Substitutions in a nanobody against a MIB/HERC2 domain-containing protein

The surface covered by the binder comprised several β-strands and an adjoining loop of a MIB/HERC2 domain-containing protein from Eumetazoa. The binder was a 122-residue nanobody. All structures and binding outcomes described here were computed, not measured.

Target sequence, possibly a single domain: MAMNLLGTRVVRGQDWEWGNQDGGEGFVGTVAQVGKDKKSPATAQLVYVQWDCGRKHDYRAGKQGKHDLRVFCLTNGGE

Starting nanobody: QVQLVESGGGSVQPGESLRLSCQASGRTFSEHSMAWYRQAPGKQRELVARISRAGFTEYGDSAWGRFTISRDNTRNTVYLQMTSLNVEDTAVYYCNGELYLPGSPDDVIVYWGRGTQVTVSS

A model of the two together, with the target as the first chain:
Amino acid sequence: MAMNLLGTRVVRGQDWEWGNQDGGEGFVGTVAQVGKDKKSPATAQLVYVQWDCGRKHDYRAGKQGKHDLRVFCLTNGGE
Amino acid sequence: QVQLVESGGGSVQPGESLRLSCQASGRTFSEHSMAWYRQAPGKQRELVARISRAGFTEYGDSAWGRFTISRDNTRNTVYLQMTSLNVEDTAVYYCNGELYLPGSPDDVIVYWGRGTQVTVSS
Repeated sequence: MAMNLLGTRVVRGQDWEWGNQDGGEGFVGTVAQVGKDKKSPATAQLVYVQWDCGRKHDYRAGKQGKHDLRVFCLTNGGE
Repeated sequence: QVQLVESGGGSVQPGESLRLSCQASGRTFSEHSMAWYRQAPGKQRELVARISRAGFTEYGDSAWGRFTISRDNTRNTVYLQMTSLNVEDTAVYYCNGELYLPGSPDDVIVYWGRGTQVTVSS
């Protein structure tokens, strides 16, 4: 089942190598676009993120072995 | 080292179209995020359109669905197709490139072209 990443709030992930593009550790961005493939996909490996600090850049998401981003969750539901 | 050279500017009447081109030197073009900015006399430089390495696009308010950015990595060229031009589009249009360096504290190298003049007048 493919997750809809569009609009998802994200933070830097375990494979992050991009310095402070996000504004710093813990800063949040929003997925603004997902892949060039019009179908939101098992095959999409890039996203375009609008960071709250103002910067935008593409990143690896769901690419096997590489996770530039993690989903940001504000709720305590996941414990 | 990247050099950016714009072309395709000129004088047109309102309602007409122009296509701007920006040729980049070197073999790393496909790794750059590319953009068009413009600056009218007495105004601040503003984003017109951006295209990421992966081809994601975004447009500034000034483009209002009239402009299309595209890139051809085989020709090291980024384009701006401008349609329905009006007098407020009169400006110098600048090509911009940004190269992001993984693992670098500075994150980005920024390049600018010298600009090409677009004039829309009746």

Residues were numbered sequentially along each chain, without an antibody numbering scheme. Initially, the binder's CDR2 lay against the strands, with F56 packed among target Q33, V34, G35, L46, V47, Y48 and D58. Its CDR3 reached target H57 and the loop residues E17, W18 and Q21. Each design was compared with the parent sequence, meaning the best so far.

Changing Y to L at position 100 and P to K at position 102, both in CDR3, left predicted binding about the same. L100 kept target Q21 and exchanged H57 for W18, while K102 rested on W18 as proline had. Aliphatic carbon apparently could stand in for either ring. The parent sequence was retained.

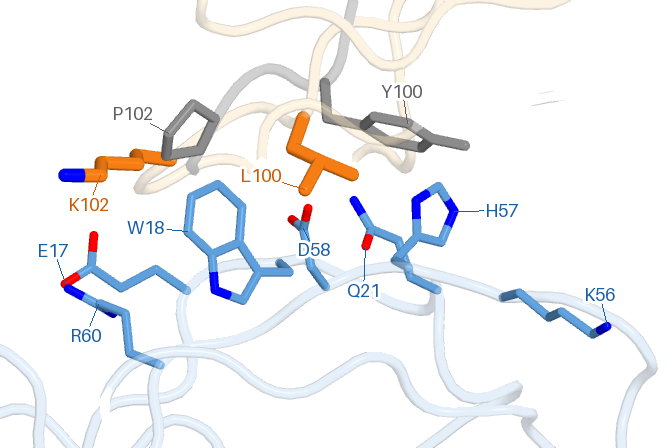
Y to L at position 100 and P to K at position 102 near target W18, Q21 and H57, with old side chains gray, new ones orange and target residues blue. In every panel, a dashed line is a polar contact in that particular model; the description keeps to bonds found in a majority of the models.

When P to I at position 102 and G to A at position 103 were applied, modelled binding persisted essentially unchanged. Isoleucine maintained the packing on target W18. A103 lacked glycine's backbone hydrogen bond to target E17, suggesting that this bond was dispensable here. Neither substitution was kept.

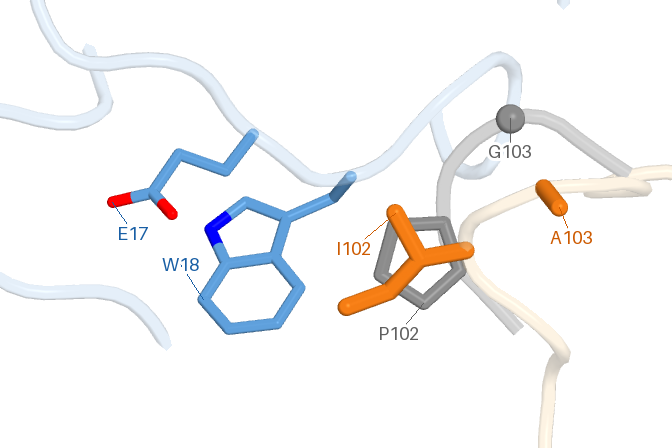
P to I at position 102 and G to A at position 103 near target E17 and W18, with the old binder superposed on the new pose.

For R to Q at position 53 with F to L at position 56, both in CDR2, predicted binding went down. The complex could not be placed reliably, and the design was dropped. Glutamine lacked the charge behind arginine's salt bridge to target D58, and leucine offered less surface than phenylalanine; either could have mattered.

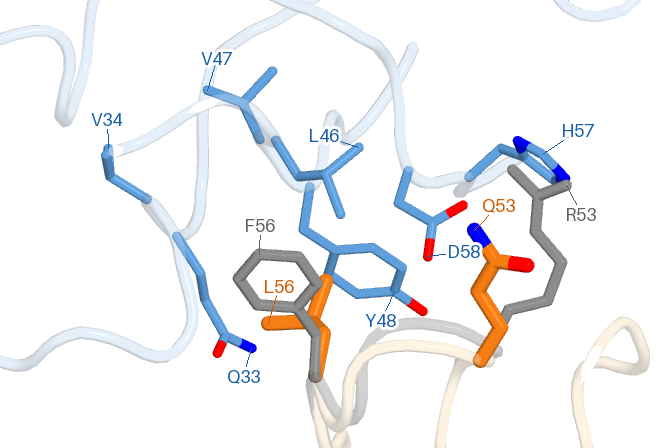
R to Q at position 53 and F to L at position 56, overlaid on the earlier pose near target Q33, L46, Y48 and D58.

With R to K at position 53 and F to G at position 56, computed affinity worsened. No dependable binding geometry emerged, and the parent sequence stood. Keeping a positive charge for target D58 was insufficient when the aromatic side chain was removed, although lysine's own effect remained unknown.

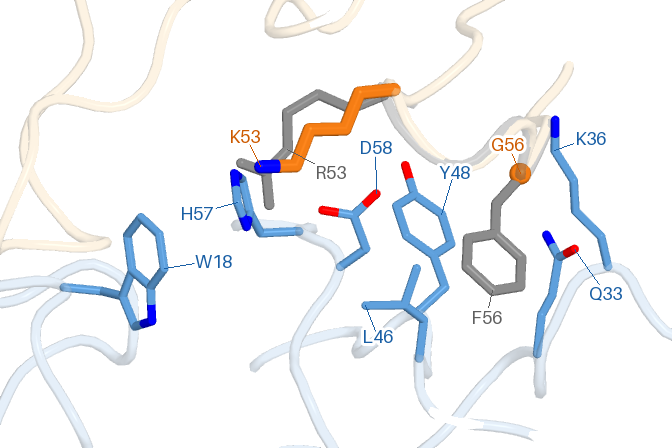
R to K at position 53 and F to G at position 56, overlaid on the earlier pose near target Q33, L46, Y48 and D58.

Taking on Y to L at position 100 and D to G at position 107 gave a predicted improvement in binding. L100 packed on target W18, H57 and Y59, whereas tyrosine had met Q21 and H57. G107 grazed target W18 and G19, where aspartate had made no lasting contact. Binder P105 gained a backbone hydrogen bond to target N20, and binder R53 and P102 added packing on target D58 and E17, respectively. Glycine may have let CDR3 settle against the target loop, but it was not tested alone. This design became the parent sequence.

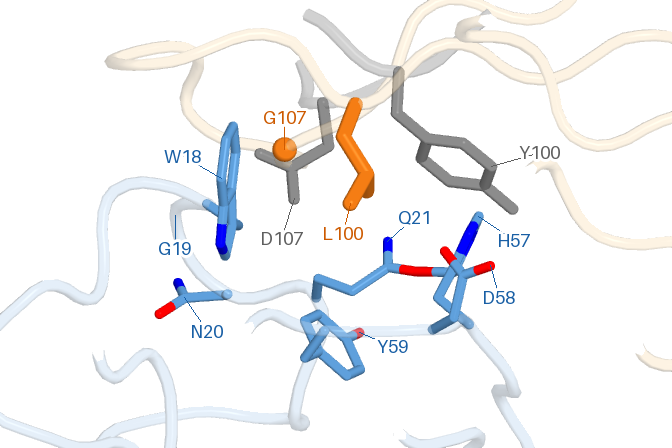
Y to L at position 100 and D to G at position 107 near target W18, G19, H57 and Y59.

When D to S at position 106 and G to W at position 107 were introduced, the modelled interaction weakened. Serine packed on target W18, which aspartate had only brushed, but W107 found no stable partner. Despite added packing elsewhere, the bond from binder P105 to target N20 disappeared, possibly because the bulky indole reshaped CDR3. Both substitutions were discarded.

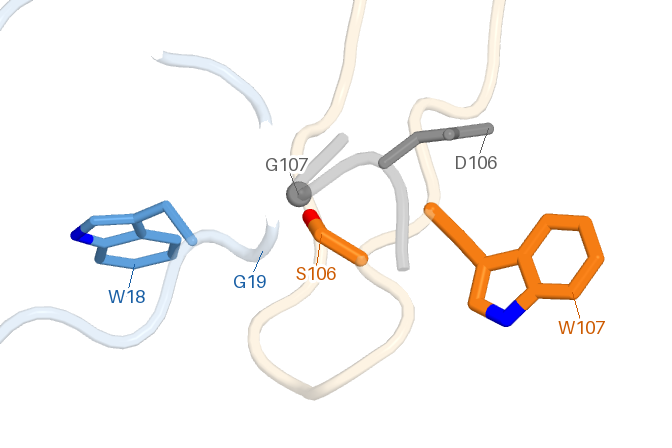
D to S at position 106 and G to W at position 107 near target W18 and G19.

For L to I at position 101 with P to K at position 102, the direction of predicted binding was downward. Isoleucine, like leucine, scarcely reached target E17 and W18. Lysine preserved proline's packing on both and added a salt bridge to E17, so the contacts did not explain the decline. The parent sequence was unchanged.

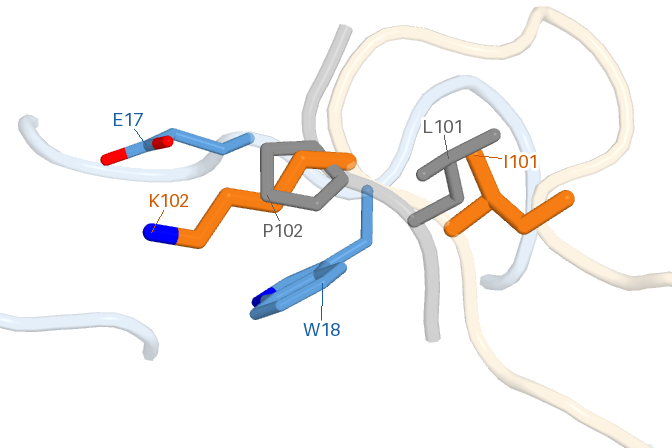
L to I at position 101 and P to K at position 102 near target E17 and W18.

With S to H at position 33 in CDR1 and S to N at position 52 in CDR2, computed affinity fell sharply. The design had no trustworthy docked arrangement and was set aside. Binder S33 had lightly touched target H57, while S52 had packed on target Y48 and hydrogen-bonded to D58. Larger side chains may have crowded either site.

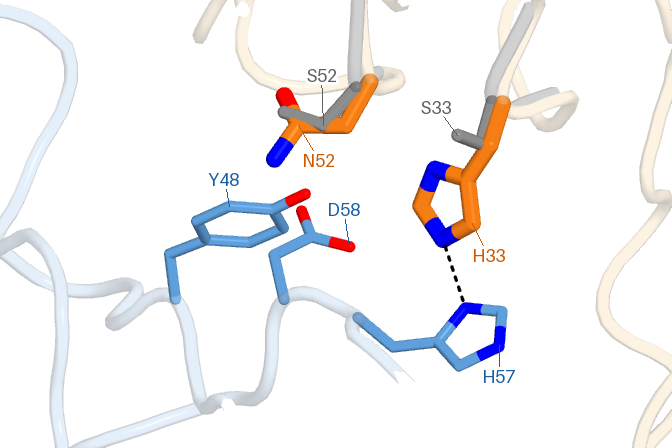
S to H at position 33 and S to N at position 52 near target Y48, H57 and D58.

Adopting R to E at position 50 in CDR2 and L to M at position 100 improved predicted binding. Arginine had only skimmed target Y48 and the like-charged K56; glutamate hydrogen-bonded to the first and formed a salt bridge with the second. Flexible methionine kept target W18 and H57 and traded Y59 for Q21. Binder E58 switched from hydrogen bonding to packing with target Y48, while new hydrogen bonds joined binder S33 to target H57 and the backbones of binder D106 and target Q21. Charge complementarity was a plausible contributor, though neither substitution was isolated. Both were carried forward.

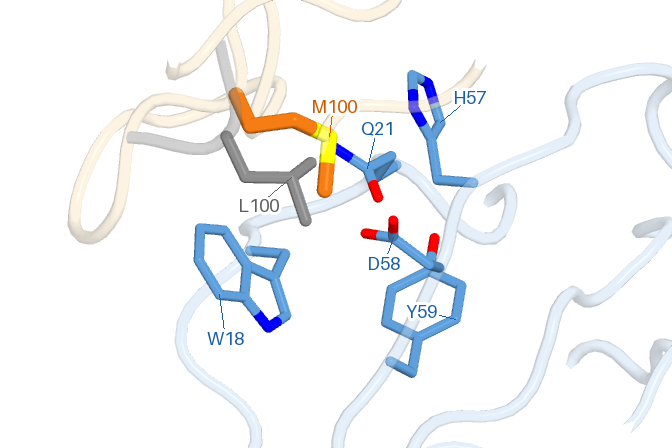
L to M at position 100 near target W18, Q21, H57 and Y59.

When A to P at position 54 and G to V at position 103 were applied, modelled binding weakened greatly. The binder's placement became uncertain, and the pair was rejected. A54 had packed on target T43 and made a backbone hydrogen bond to D58, a bond that proline, lacking an amide hydrogen, probably could not sustain. Branched valine might also have strained the CDR3 backbone bonded to target E17.

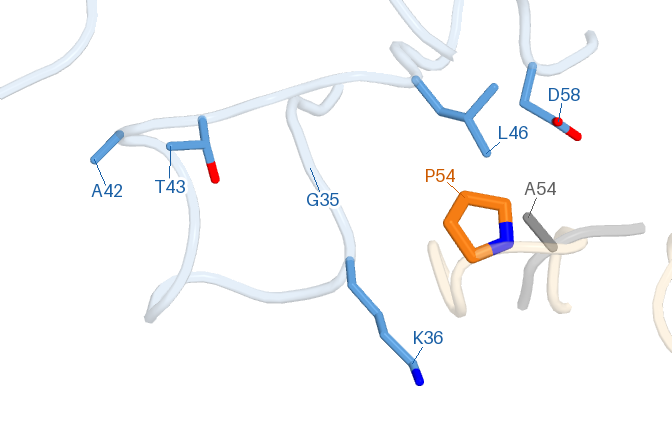
A to P at position 54 near target T43, L46 and D58.

For L to F at position 101 with P to L at position 102, predicted binding dropped steeply. The former residues had sat beside target E17 and W18, but the new ones yielded no credible complex. Since isoleucine and lysine had been tolerated at 102, phenylalanine's bulk was a possible, unproven cause. The parent sequence remained.

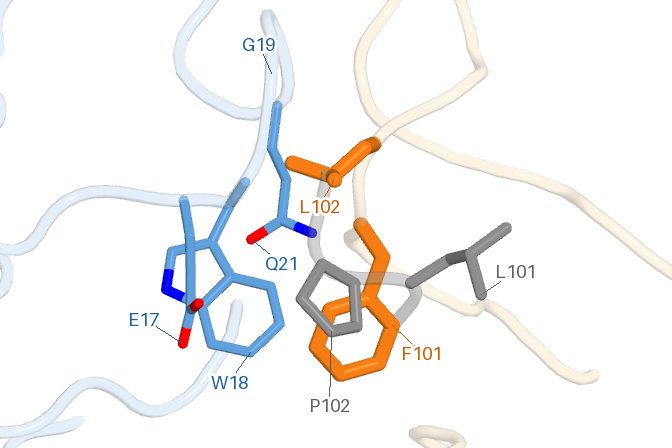
L to F at position 101 and P to L at position 102, overlaid on the earlier pose near target E17 and W18.

With V to D at position 110 alone, computed affinity was much worse. Neither residue engaged the target consistently, yet binder S33 and E98 both lost hydrogen bonds to target H57. Valine probably supported the conformation of CDR3 in a way that a charged residue could not, and it was retained.

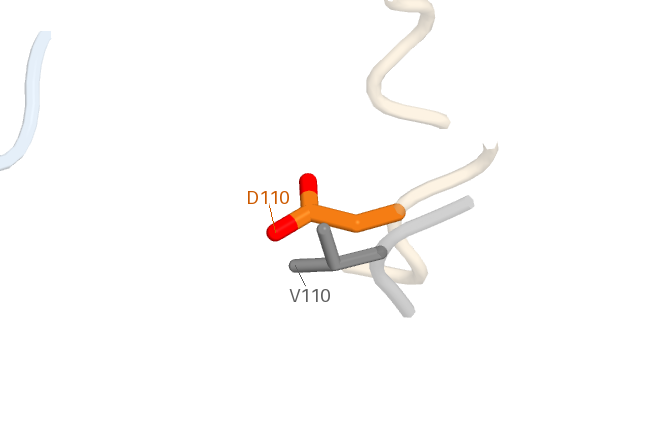
V to D at position 110, with no target residue close enough to be drawn.

Taking on P to K at position 102 and D to E at position 106 strengthened predicted binding. Lysine packed on target E17 and W18 as proline had, without a salt bridge. E106 lay loosely near target W18, N20, Q21 and R55, lacking aspartate's backbone bond to Q21, and binder G107 lost a backbone bond to target W18. These contacts did not account for the gain, and lysine's mixed history cautioned against crediting it. The design became the parent sequence.

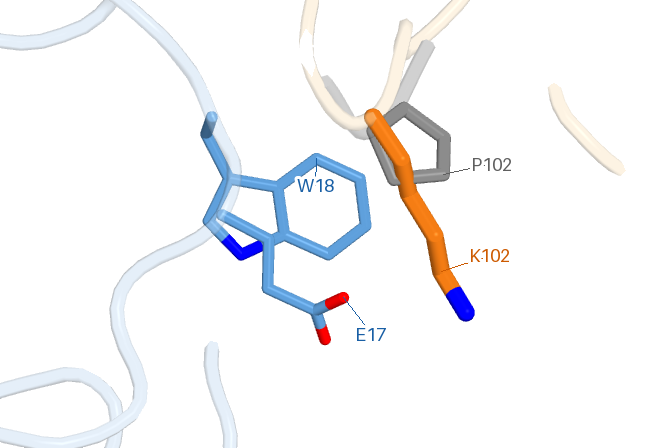
P to K at position 102 near target E17 and W18.

When R to H at position 53 and T to R at position 57 were introduced, the modelled interaction deteriorated severely. No reliable complex was obtained, and neither substitution was kept. Histidine, shorter and mostly neutral, was unlikely to reproduce arginine's salt bridge and hydrogen bond with target D58. The change at 57 may also have disturbed threonine's backbone bond to target Q33.

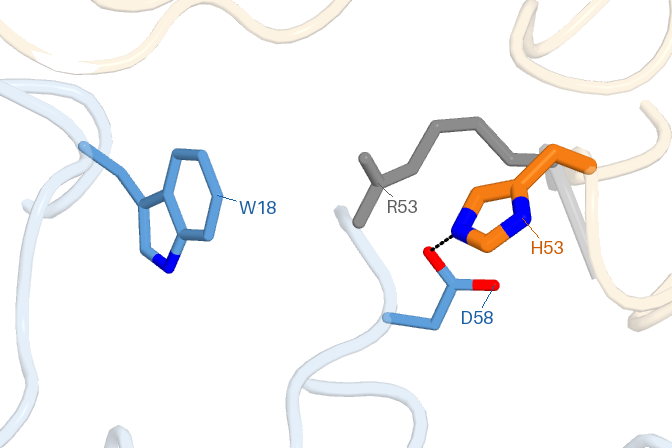
R to H at position 53 near target W18 and D58.

For E to N at position 58 with S to D at position 104, predicted binding declined sharply. Asparagine only glanced off target Q33 and K56, giving up glutamate's packing on Y48 and salt bridge with K56. D104, like serine, stayed marginal to the target loop. Binder S52 and R53 lost some contact with target D58, and binder E98 lost its bond to target H57. Removing the charge at 58 may have loosened CDR2, though D104 could have contributed. The design was dropped.

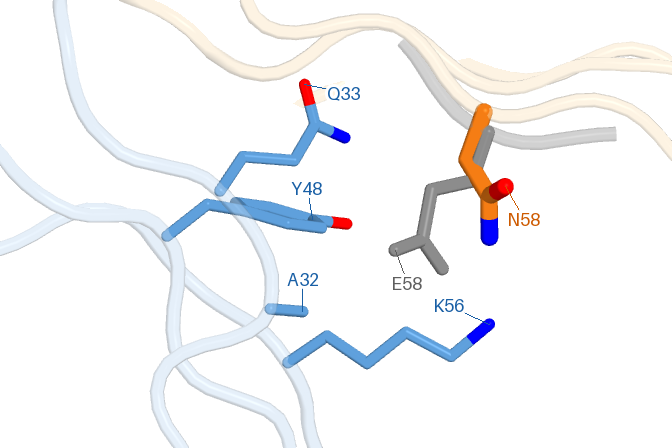
E to N at position 58 near target Q33, Y48 and K56.

With G to N at position 103 alone, computed affinity improved. The backbone bond to target E17 persisted. Binder M100 exchanged target Q21 for Y59, binder E106 gained a backbone bond to target Q21, and binder V108 packed on target R55, while binder E58 lost packing on target K56. Asparagine tolerates backbone angles otherwise typical of glycine, so it may have preserved the turn while repositioning its neighbors. The substitution was kept.

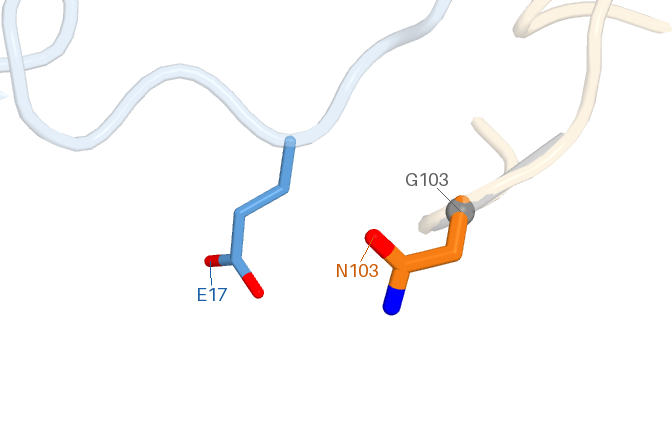
G to N at position 103 near target E17.

This design was the best overall, with a confidently modelled interface and far better predicted binding than the start. It carried the new residues E50, M100, K102, N103, E106 and G107.

Final nanobody: QVQLVESGGGSVQPGESLRLSCQASGRTFSEHSMAWYRQAPGKQRELVAEISRAGFTEYGDSAWGRFTISRDNTRNTVYLQMTSLNVEDTAVYYCNGELMLKNSPEGVIVYWGRGTQVTVSS

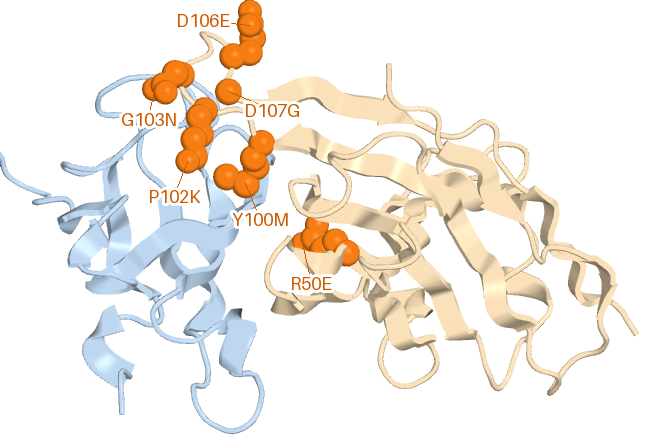
The final complex, with the target pale blue, the binder pale orange and side chains differing from the start as orange spheres.

Along the target's strands, the predictions favored acidic binder residues at 50 and 58 facing target K56 and Y48, small S52 and A54 with basic R53 around target D58, and aromatic F56 for broad packing. Binder S33 and E98 supplied hydrogen bonds to target H57. In CDR3, they favored aliphatic methionine at 100 against target W18, H57 and Y59, and a backbone able to pair with target E17, N20 and Q21, with asparagine at 103 and glycine at 107. They disfavored aspartate at the noncontacting position 110. On evidence from paired substitutions only, they also argued against enlarging 33, 52, 101 or 107, placing proline at 54, shrinking F56, replacing R53 or neutralizing E58.